The binder covers a patch of the target made up of a helix face and the loops and strands beside it. The target is a helix-turn-helix transcriptional regulator from Natranaeroarchaeum, and the binder is an antibody Fv. Every structure and outcome here is computed, and none comes from an experiment.

Target sequence: MSQVGHHAPLPEGITSPRAKLVYLHIAVSGGASVQELEQTLRMSKLALFGVLDSLESAGFISQVDHRYTCKT

Starting design: VH: EVQLVESGGDLVKPGGSLKLSCAASGFTFSRYYMSWVRQTPDKRLEWVATINQDGSSKYYPDTVKGRFTISRDNAKNTLYLQMSSLKSEDTAMYYCTRIATSKYIAPGAMDYWGQGTSVTVSS VL: NIMMTQSPSSLAVSAGEKVTMNCKSSQSLYDDNIGRNQLAWYQQKPGQSPKLLIYWASNRYSGVPDRFTGSGSGTDFTLTISSVQTEDLAVYYCHQRLSIGDQTFGGGTKLEIK

Backbone model:
Amino acid sequence: MSQVGHHAPLPEGITSPRAKLVYLHIAVSGGASVQELEQTLRMSKLALFGVLDSLESAGFISQVDHRYTCKT
Amino acid sequence: EVQLVESGGDLVKPGGSLKLSCAASGFTFSRYYMSWVRQTPDKRLEWVATINQDGSSKYYPDTVKGRFTISRDNAKNTLYLQMSSLKSEDTAMYYCTRIATSKYIAPGAMDYWGQGTSVTVSS
Amino acid sequence: NIMMTQSPSSLAVSAGEKVTMNCKSSQSLYDDNIGRNQLAWYQQKPGQSPKLLIYWASNRYSGVPDRFTGSGSGTDFTLTISSVQTEDLAVYYCHQRLSIGDQTFGGGTKLEIK
Repeated sequence: MSQVGHHAPLPEGITSPRAKLVYLHIAVSGGASVQELEQTLRMSKLALFGVLDSLESAGFISQVDHRYTCKT
Repeated sequence: EVQLVESGGDLVKPGGSLKLSCAASGFTFSRYYMSWVRQTPDKRLEWVATINQDGSSKYYPDTVKGRFTISRDNAKNTLYLQMSSLKSEDTAMYYCTRIATSKYIAPGAMDYWGQGTSVTVSS
Repeated sequence: NIMMTQSPSSLAVSAGEKVTMNCKSSQSLYDDNIGRNQLAWYQQKPGQSPKLLIYWASNRYSGVPDRFTGSGSGTDFTLTISSVQTEDLAVYYCHQRLSIGDQTFGGGTKLEIK
């Protein structure tokens, strides 16, 4: 049984471990709020805000209705 | 092609209010973060505001926070800047800018700028 | 707030000459999360609005001639024009966007052609 495409590889240009973790969680869950990320990943809001700001400004994720989703 | 056309610049007195508009065309407006940048008479550029795709997040420098409000109407492909409590130091050419969001092309940069609309705050 | 200092404030050269201008930030612009320096260069010709030249310190935007080269990292950045053309008469601005909520432009370098 071949596995087809449910786990997109990390995009090139996400380099820090925290950024990789945040991106992967959003990708796997189909979207997440800051609260969900904070609870699930056990990261402070300060650390999360920095990572989310970087990923969003660099076009890897977007925010709609206070939820982050991956851009493709 | 991508176009950004600002309007609404005027001469106003200190303490007054003004609302700027930016009509966008040639791209899917709702997919982009947008910004306002102003150029003062001494030719310095100053970032004024940024808004995300649906308007749920808005960003300002301390110099305008509490006085200026960025907004957008995605149905009309229009970006706005509501300015209040205007001061002489707000005199500038105001540019509407698009923030590139493609991870492949100029991500995070202001890849298109309008022609600007002139605001003068004077007694 | 990140301060951006450009030098020189103005310069004049003959067409065909090499030009180097500098941009210095008060703190590092390297974003560990994306492995890039969040620095862009903009060109503003007389009577026109700014146009993007360089993003991520060294990447040429689409349609920008090869003579424009961005370099540097951290706090020190350089824009080089290898052989200046008469149409390069402009003011050049660097811009930092390490955070969406804290963006700063340099004061500009005015390039004149003798």

Binder residues carry H: or L: for the heavy or light chain, numbered sequentially along each, while target residues have no prefix. Each round is compared with the parent sequence, the best design so far.

## Round 1

What comes of H:S57N/L:D31N? The pair is predicted to be harmless, with no clear gain. The asparagines keep the hydrogen bonds to Q63 and S54, respectively. New contacts with G59 and S57 come alongside the loss of a bond to D65. The parent sequence stays.

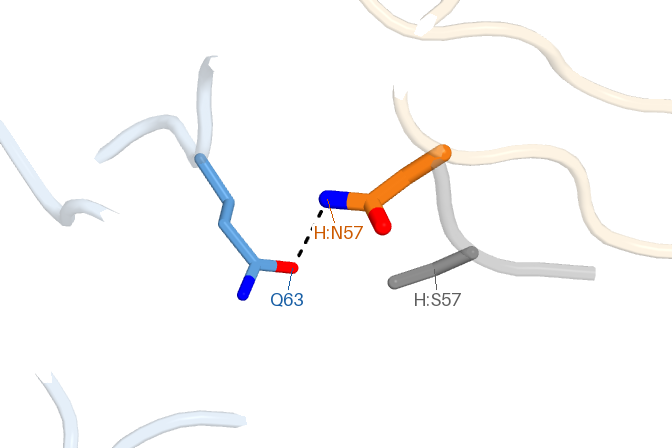
H:S57N beside Q63, with the old side chain gray, the new one orange and target residues blue, as in all close-ups. Dashes in these pictures mark polar contacts in a single prediction; some don't hold up in repeat predictions, and the text doesn't count them.

## Round 2

How does L:D32S/L:L98I fare? Predicted binding is about the same, so neither change is kept. L:32 bonds to T15 through its backbone, which serine does equally well, and either side chain at L:98 only grazes the target.

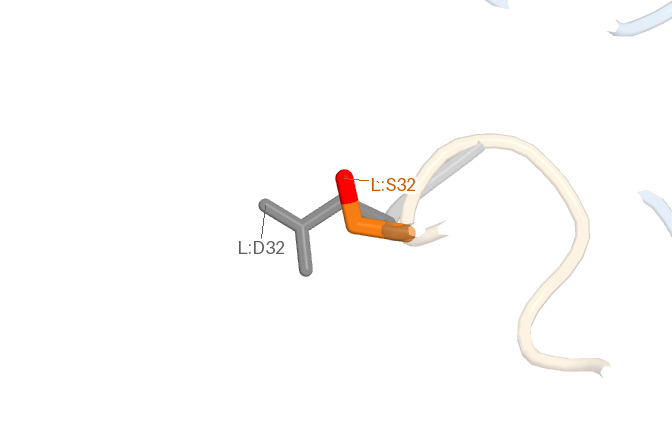
L:D32S, with no target residue near enough to draw.

## Round 3

What does H:N52R do? It is expected to enhance affinity greatly. The asparagine in CDR-H2 hardly reached Q63, whereas arginine packs against it, hydrogen bonds to Q63 and Y68, and forms a salt bridge with E56. Its length and positive charge probably suit this acidic, polar site. Elsewhere, contacts with V64 and D65 and the H:S57 bond to Q63 vanish, while backbone bonds to S16 and S57 appear. This becomes the parent sequence.

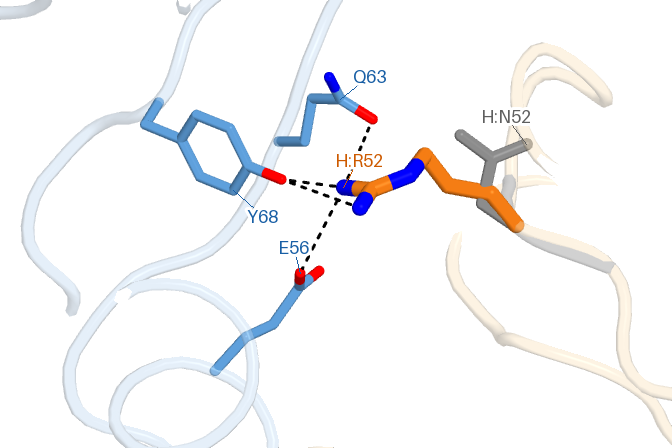
H:N52R with E56, Q63 and Y68, the old binder laid onto the new pose.

## Round 4

Does L:D32G/L:Q38R make a difference? The variant is expected to be a stronger binder, and both changes carry forward. The contacts do not explain why: L:32 keeps its backbone bonds to T15 and S16, and L:38 still bonds to S57. Glycine may ease the CDR-L1 conformation, or the more positive charge may suit the acidic helix nearby.

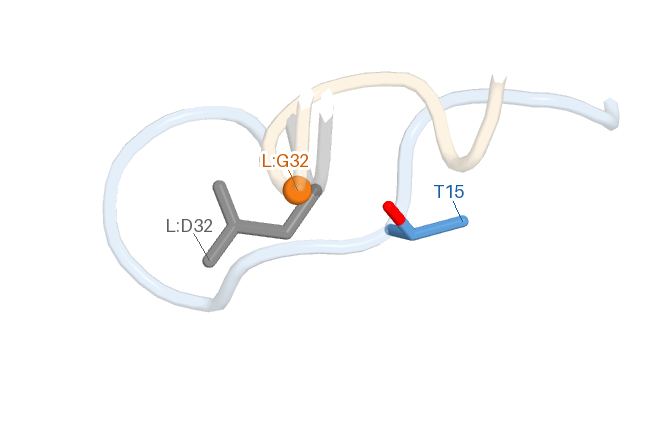
L:D32G beside T15.

## Round 5

What happens with L:D31N/L:G32D? Predicted binding is much weaker, and the parent sequence is retained. The bonds to S54, T15 and S16 all survive, so contacts offer no explanation. Since L:D31N was tolerated in round 1, losing the glycine is the likelier cause, though neither change was tried alone.

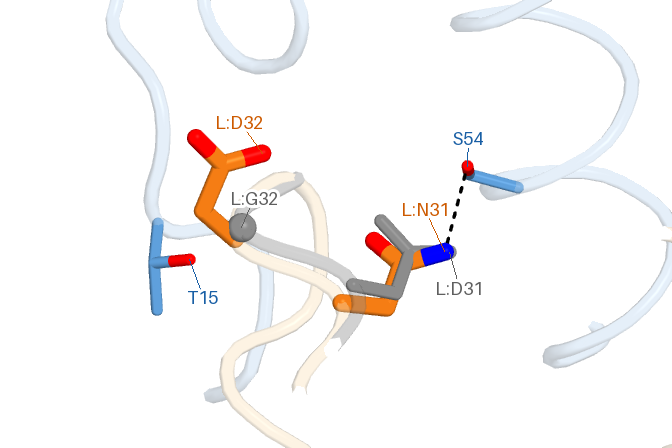
L:G32D and L:D31N with T15 and S54.

## Round 6

How about L:N33S/L:L98Y? This pair is predicted to be very harmful and is dropped. L:N33 hydrogen bonds to S16 and S54 and nestles against A19, V51 and S54. Serine keeps only the backbone bonds to T15, apparently being too short to fill the site. The tyrosine at L:98 finds no lasting contact.

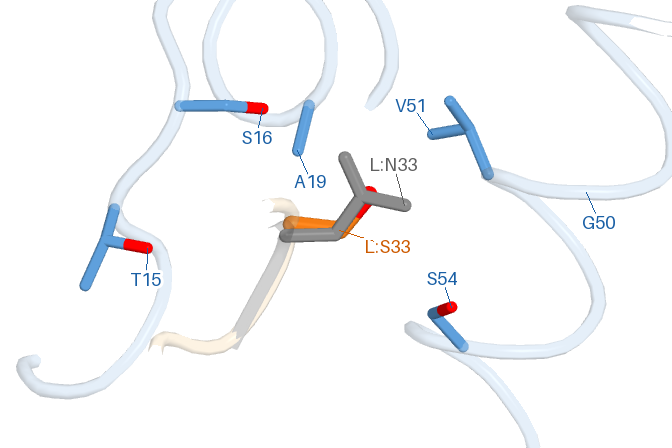
L:N33S among T15, S16, A19, G50, V51 and S54.

## Round 7

What follows from H:Y33R/L:I100P? Together they are predicted to be helpful, giving a new parent sequence. The CDR-H1 tyrosine packed on E56 and hydrogen bonded to it, while arginine forms salt bridges with both D53 and E56, neighbors on one helix face. Proline at L:100 rests on D53 as isoleucine did. Charge pairing is a plausible source of the gain, but proline may also contribute by stiffening CDR-L3.

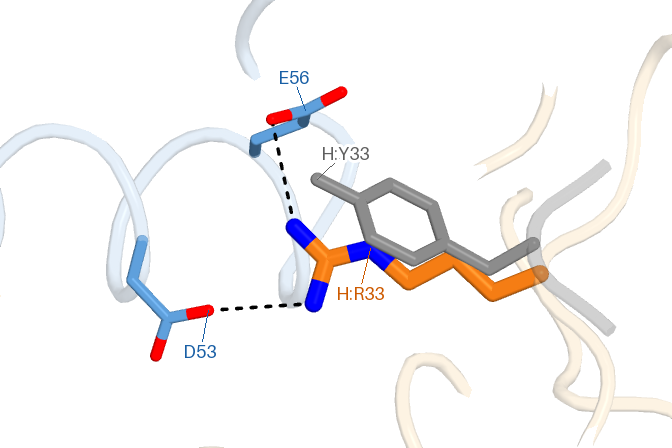
H:Y33R with D53 and E56.

## Round 8

Where does L:N33E/L:R38P lead? It is expected to reduce affinity and is not kept. Glutamate gains a salt bridge with R18 but gives up the S54 hydrogen bond and the packing on A19 and V51. Proline loses the arginine's bonds to S54 and S57, and H:R33 parts from E56. These losses seem to outweigh the new charge pair.

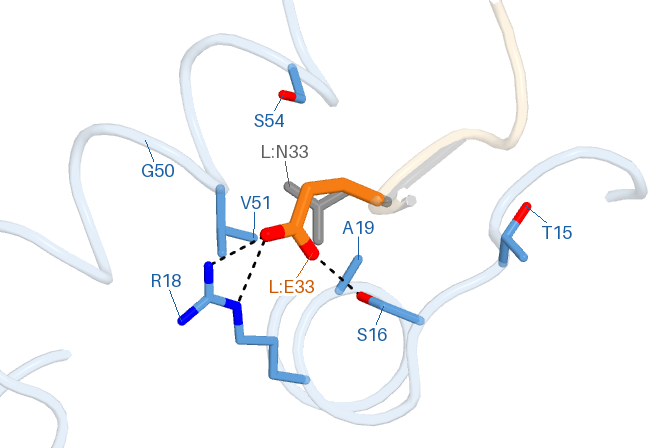
L:N33E with R18 and nearby residues, including S16, A19, V51 and S54.

## Round 9

What is the effect of H:G108P/L:N33V? The result is expected to be a far weaker binder, so the parent sequence stands. Proline, which has no amide hydrogen, loses the backbone bond from H:108 to S57. Valine keeps the packing at L:33 and adds L55, but cannot supply the side-chain hydrogen bonds to S16 and S54. Both H:R33 salt bridges also disappear.

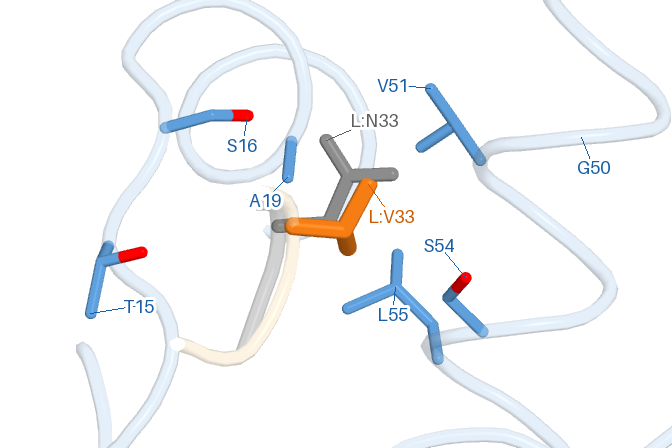
L:N33V among T15, S16, A19, G50, V51, S54 and L55.

## Round 10

Does H:S102A/L:G35S alter anything? Predicted binding is essentially unchanged, and the pair is left behind. H:102 only brushes K71 either way. Serine at L:35 keeps the backbone bond to T15 and adds packing and another hydrogen bond there, perhaps worth little because water can satisfy the same groups.

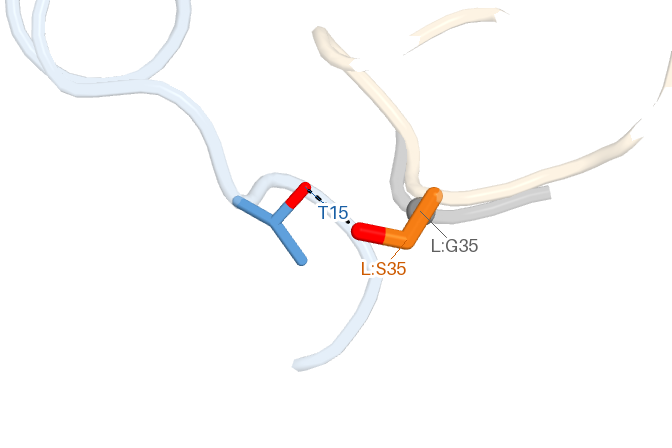
L:G35S beside T15.

## Round 11

How does H:R33Q/L:D31E compare? Predicted binding is weaker, so it is set aside. Neutral glutamine loses both salt bridges and scarcely meets E56, which supports a role for charge at H:33. Glutamate at L:31 still bonds to S54, but its neighbors lose a backbone bond to S16 and packing on V51, so it may share the blame.

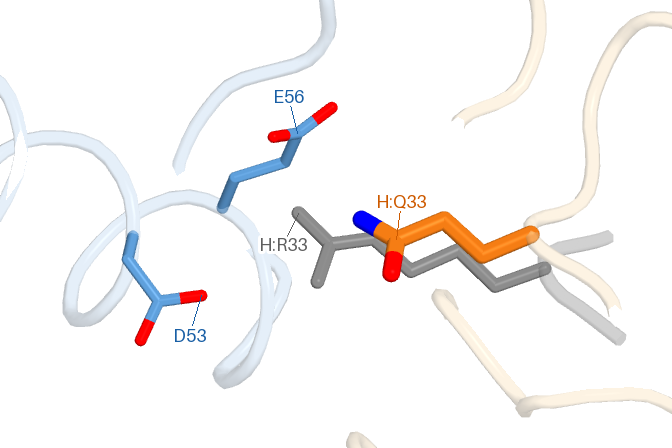
H:R33Q with D53 and E56.

## Round 12

What does L:D31R/L:R97N bring? It is expected to reduce affinity sharply and is discarded. In the parent sequence, L:D31 bonds to S54 and L:R97 forms a salt bridge with D53. The variant cannot be placed reliably on the target, so its contacts are unknown. Crowding at L:31 and the loss of charge at L:97 are both possible causes.

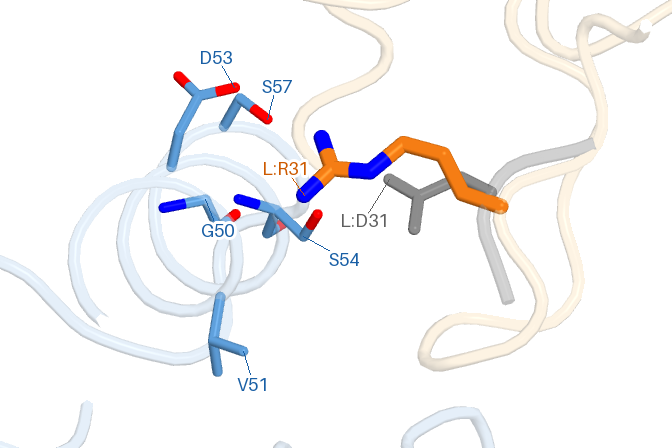
L:D31R near G50, V51, D53, S54 and S57, the variant laid onto the earlier design's pose.

## Round 13

What about L:N33T/L:I34V? These changes are predicted to be highly harmful and are not adopted. Threonine, though polar, fails to reproduce the asparagine's bonds to S16 and S54. Isoleucine at L:34 spanned S54, A58 and F60, but the smaller valine reaches only F60. Both positions probably fit less closely.

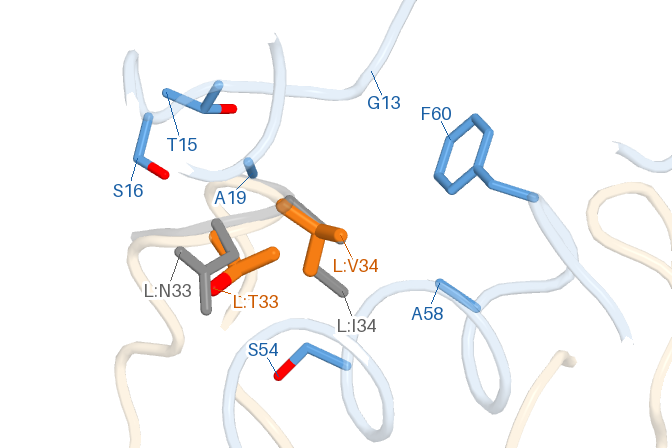
L:N33T and L:I34V with G13, T15, S16, A19, S54, A58 and F60.

## Round 14

Does H:G108S matter? It is predicted to be harmless, though no better, and the parent sequence remains. Unlike proline, serine preserves the backbone bond to S57, and it also packs on that residue. This CDR-H3 position evidently has room for a small side chain.

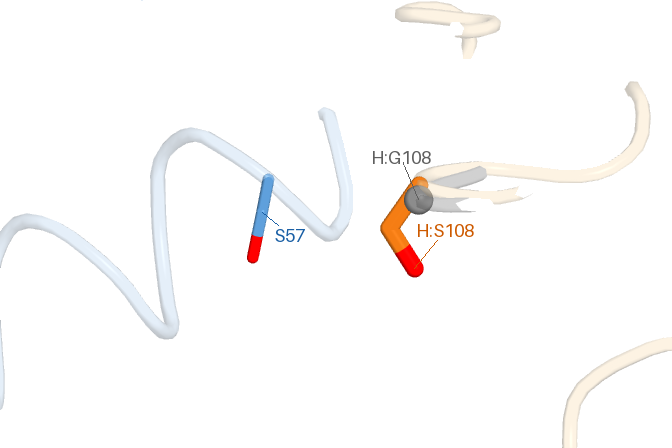
H:G108S beside S57.

## Round 15

What results from L:N33S/L:R97W? Predicted binding is far weaker, and the pair is rejected. Serine again holds on through its backbone alone. Tryptophan loses the salt bridge with D53 and makes no stable contact in its place. H:R33 also lets go of D53, and although L:R38 picks it up, that apparently does not compensate.

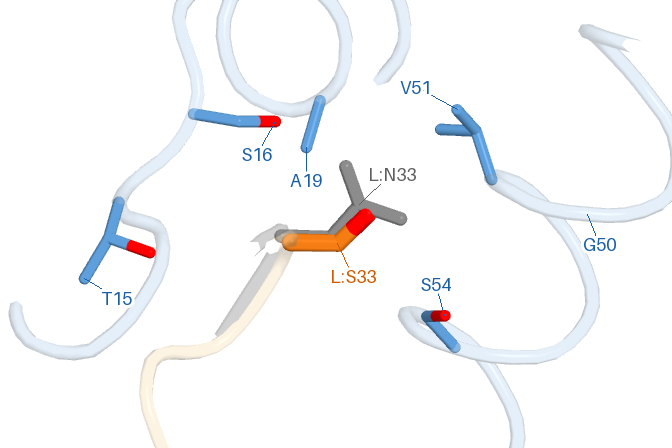
L:N33S among T15, S16, A19, G50, V51 and S54.

## The best design

Which sequence comes out ahead? It is the one from round 7, carrying H:Y33R/H:N52R/L:D32G/L:Q38R/L:I100P. It is expected to be a much stronger binder than the starting design, and its interface is modelled with confidence.

Final design: VH: EVQLVESGGDLVKPGGSLKLSCAASGFTFSRYRMSWVRQTPDKRLEWVATIRQDGSSKYYPDTVKGRFTISRDNAKNTLYLQMSSLKSEDTAMYYCTRIATSKYIAPGAMDYWGQGTSVTVSS VL: NIMMTQSPSSLAVSAGEKVTMNCKSSQSLYDGNIGRNRLAWYQQKPGQSPKLLIYWASNRYSGVPDRFTGSGSGTDFTLTISSVQTEDLAVYYCHQRLSPGDQTFGGGTKLEIK

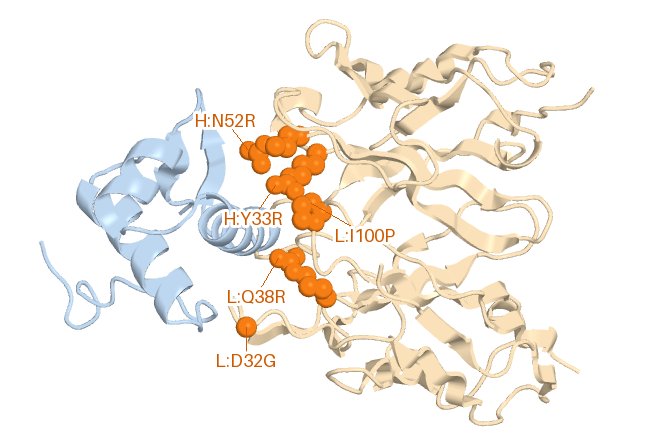
The whole final complex, with the target pale blue, the binder pale orange and side chains that differ from the start as orange spheres.

## What the target wants

What do the predictions favor? They favor long, positive side chains around D53 and E56. H:R52 pairs with E56 and bonds to Q63, and it is the only gain traced to a single change. H:R33 bridges both acids, and L:R97 pairs with D53.

In CDR-L1, they favor a backbone that bonds to T15 and S16, with glycine at L:32 and asparagine at L:33, whose amide links S16 and S54 while packing on A19 and V51. Around these, the best design has L:D31 bonding to S54, L:R38 bonding to S54 and S57, and hydrophobic L:I34 covering A58 and F60. Either glycine or serine suits H:108, preserving its backbone bond to S57.

The predictions argue against replacing L:N33, removing the arginines at H:33 or L:97, restoring aspartate at L:32, and placing proline at H:108 or L:38. Each of these was tried alongside another change, so the individual costs remain uncertain.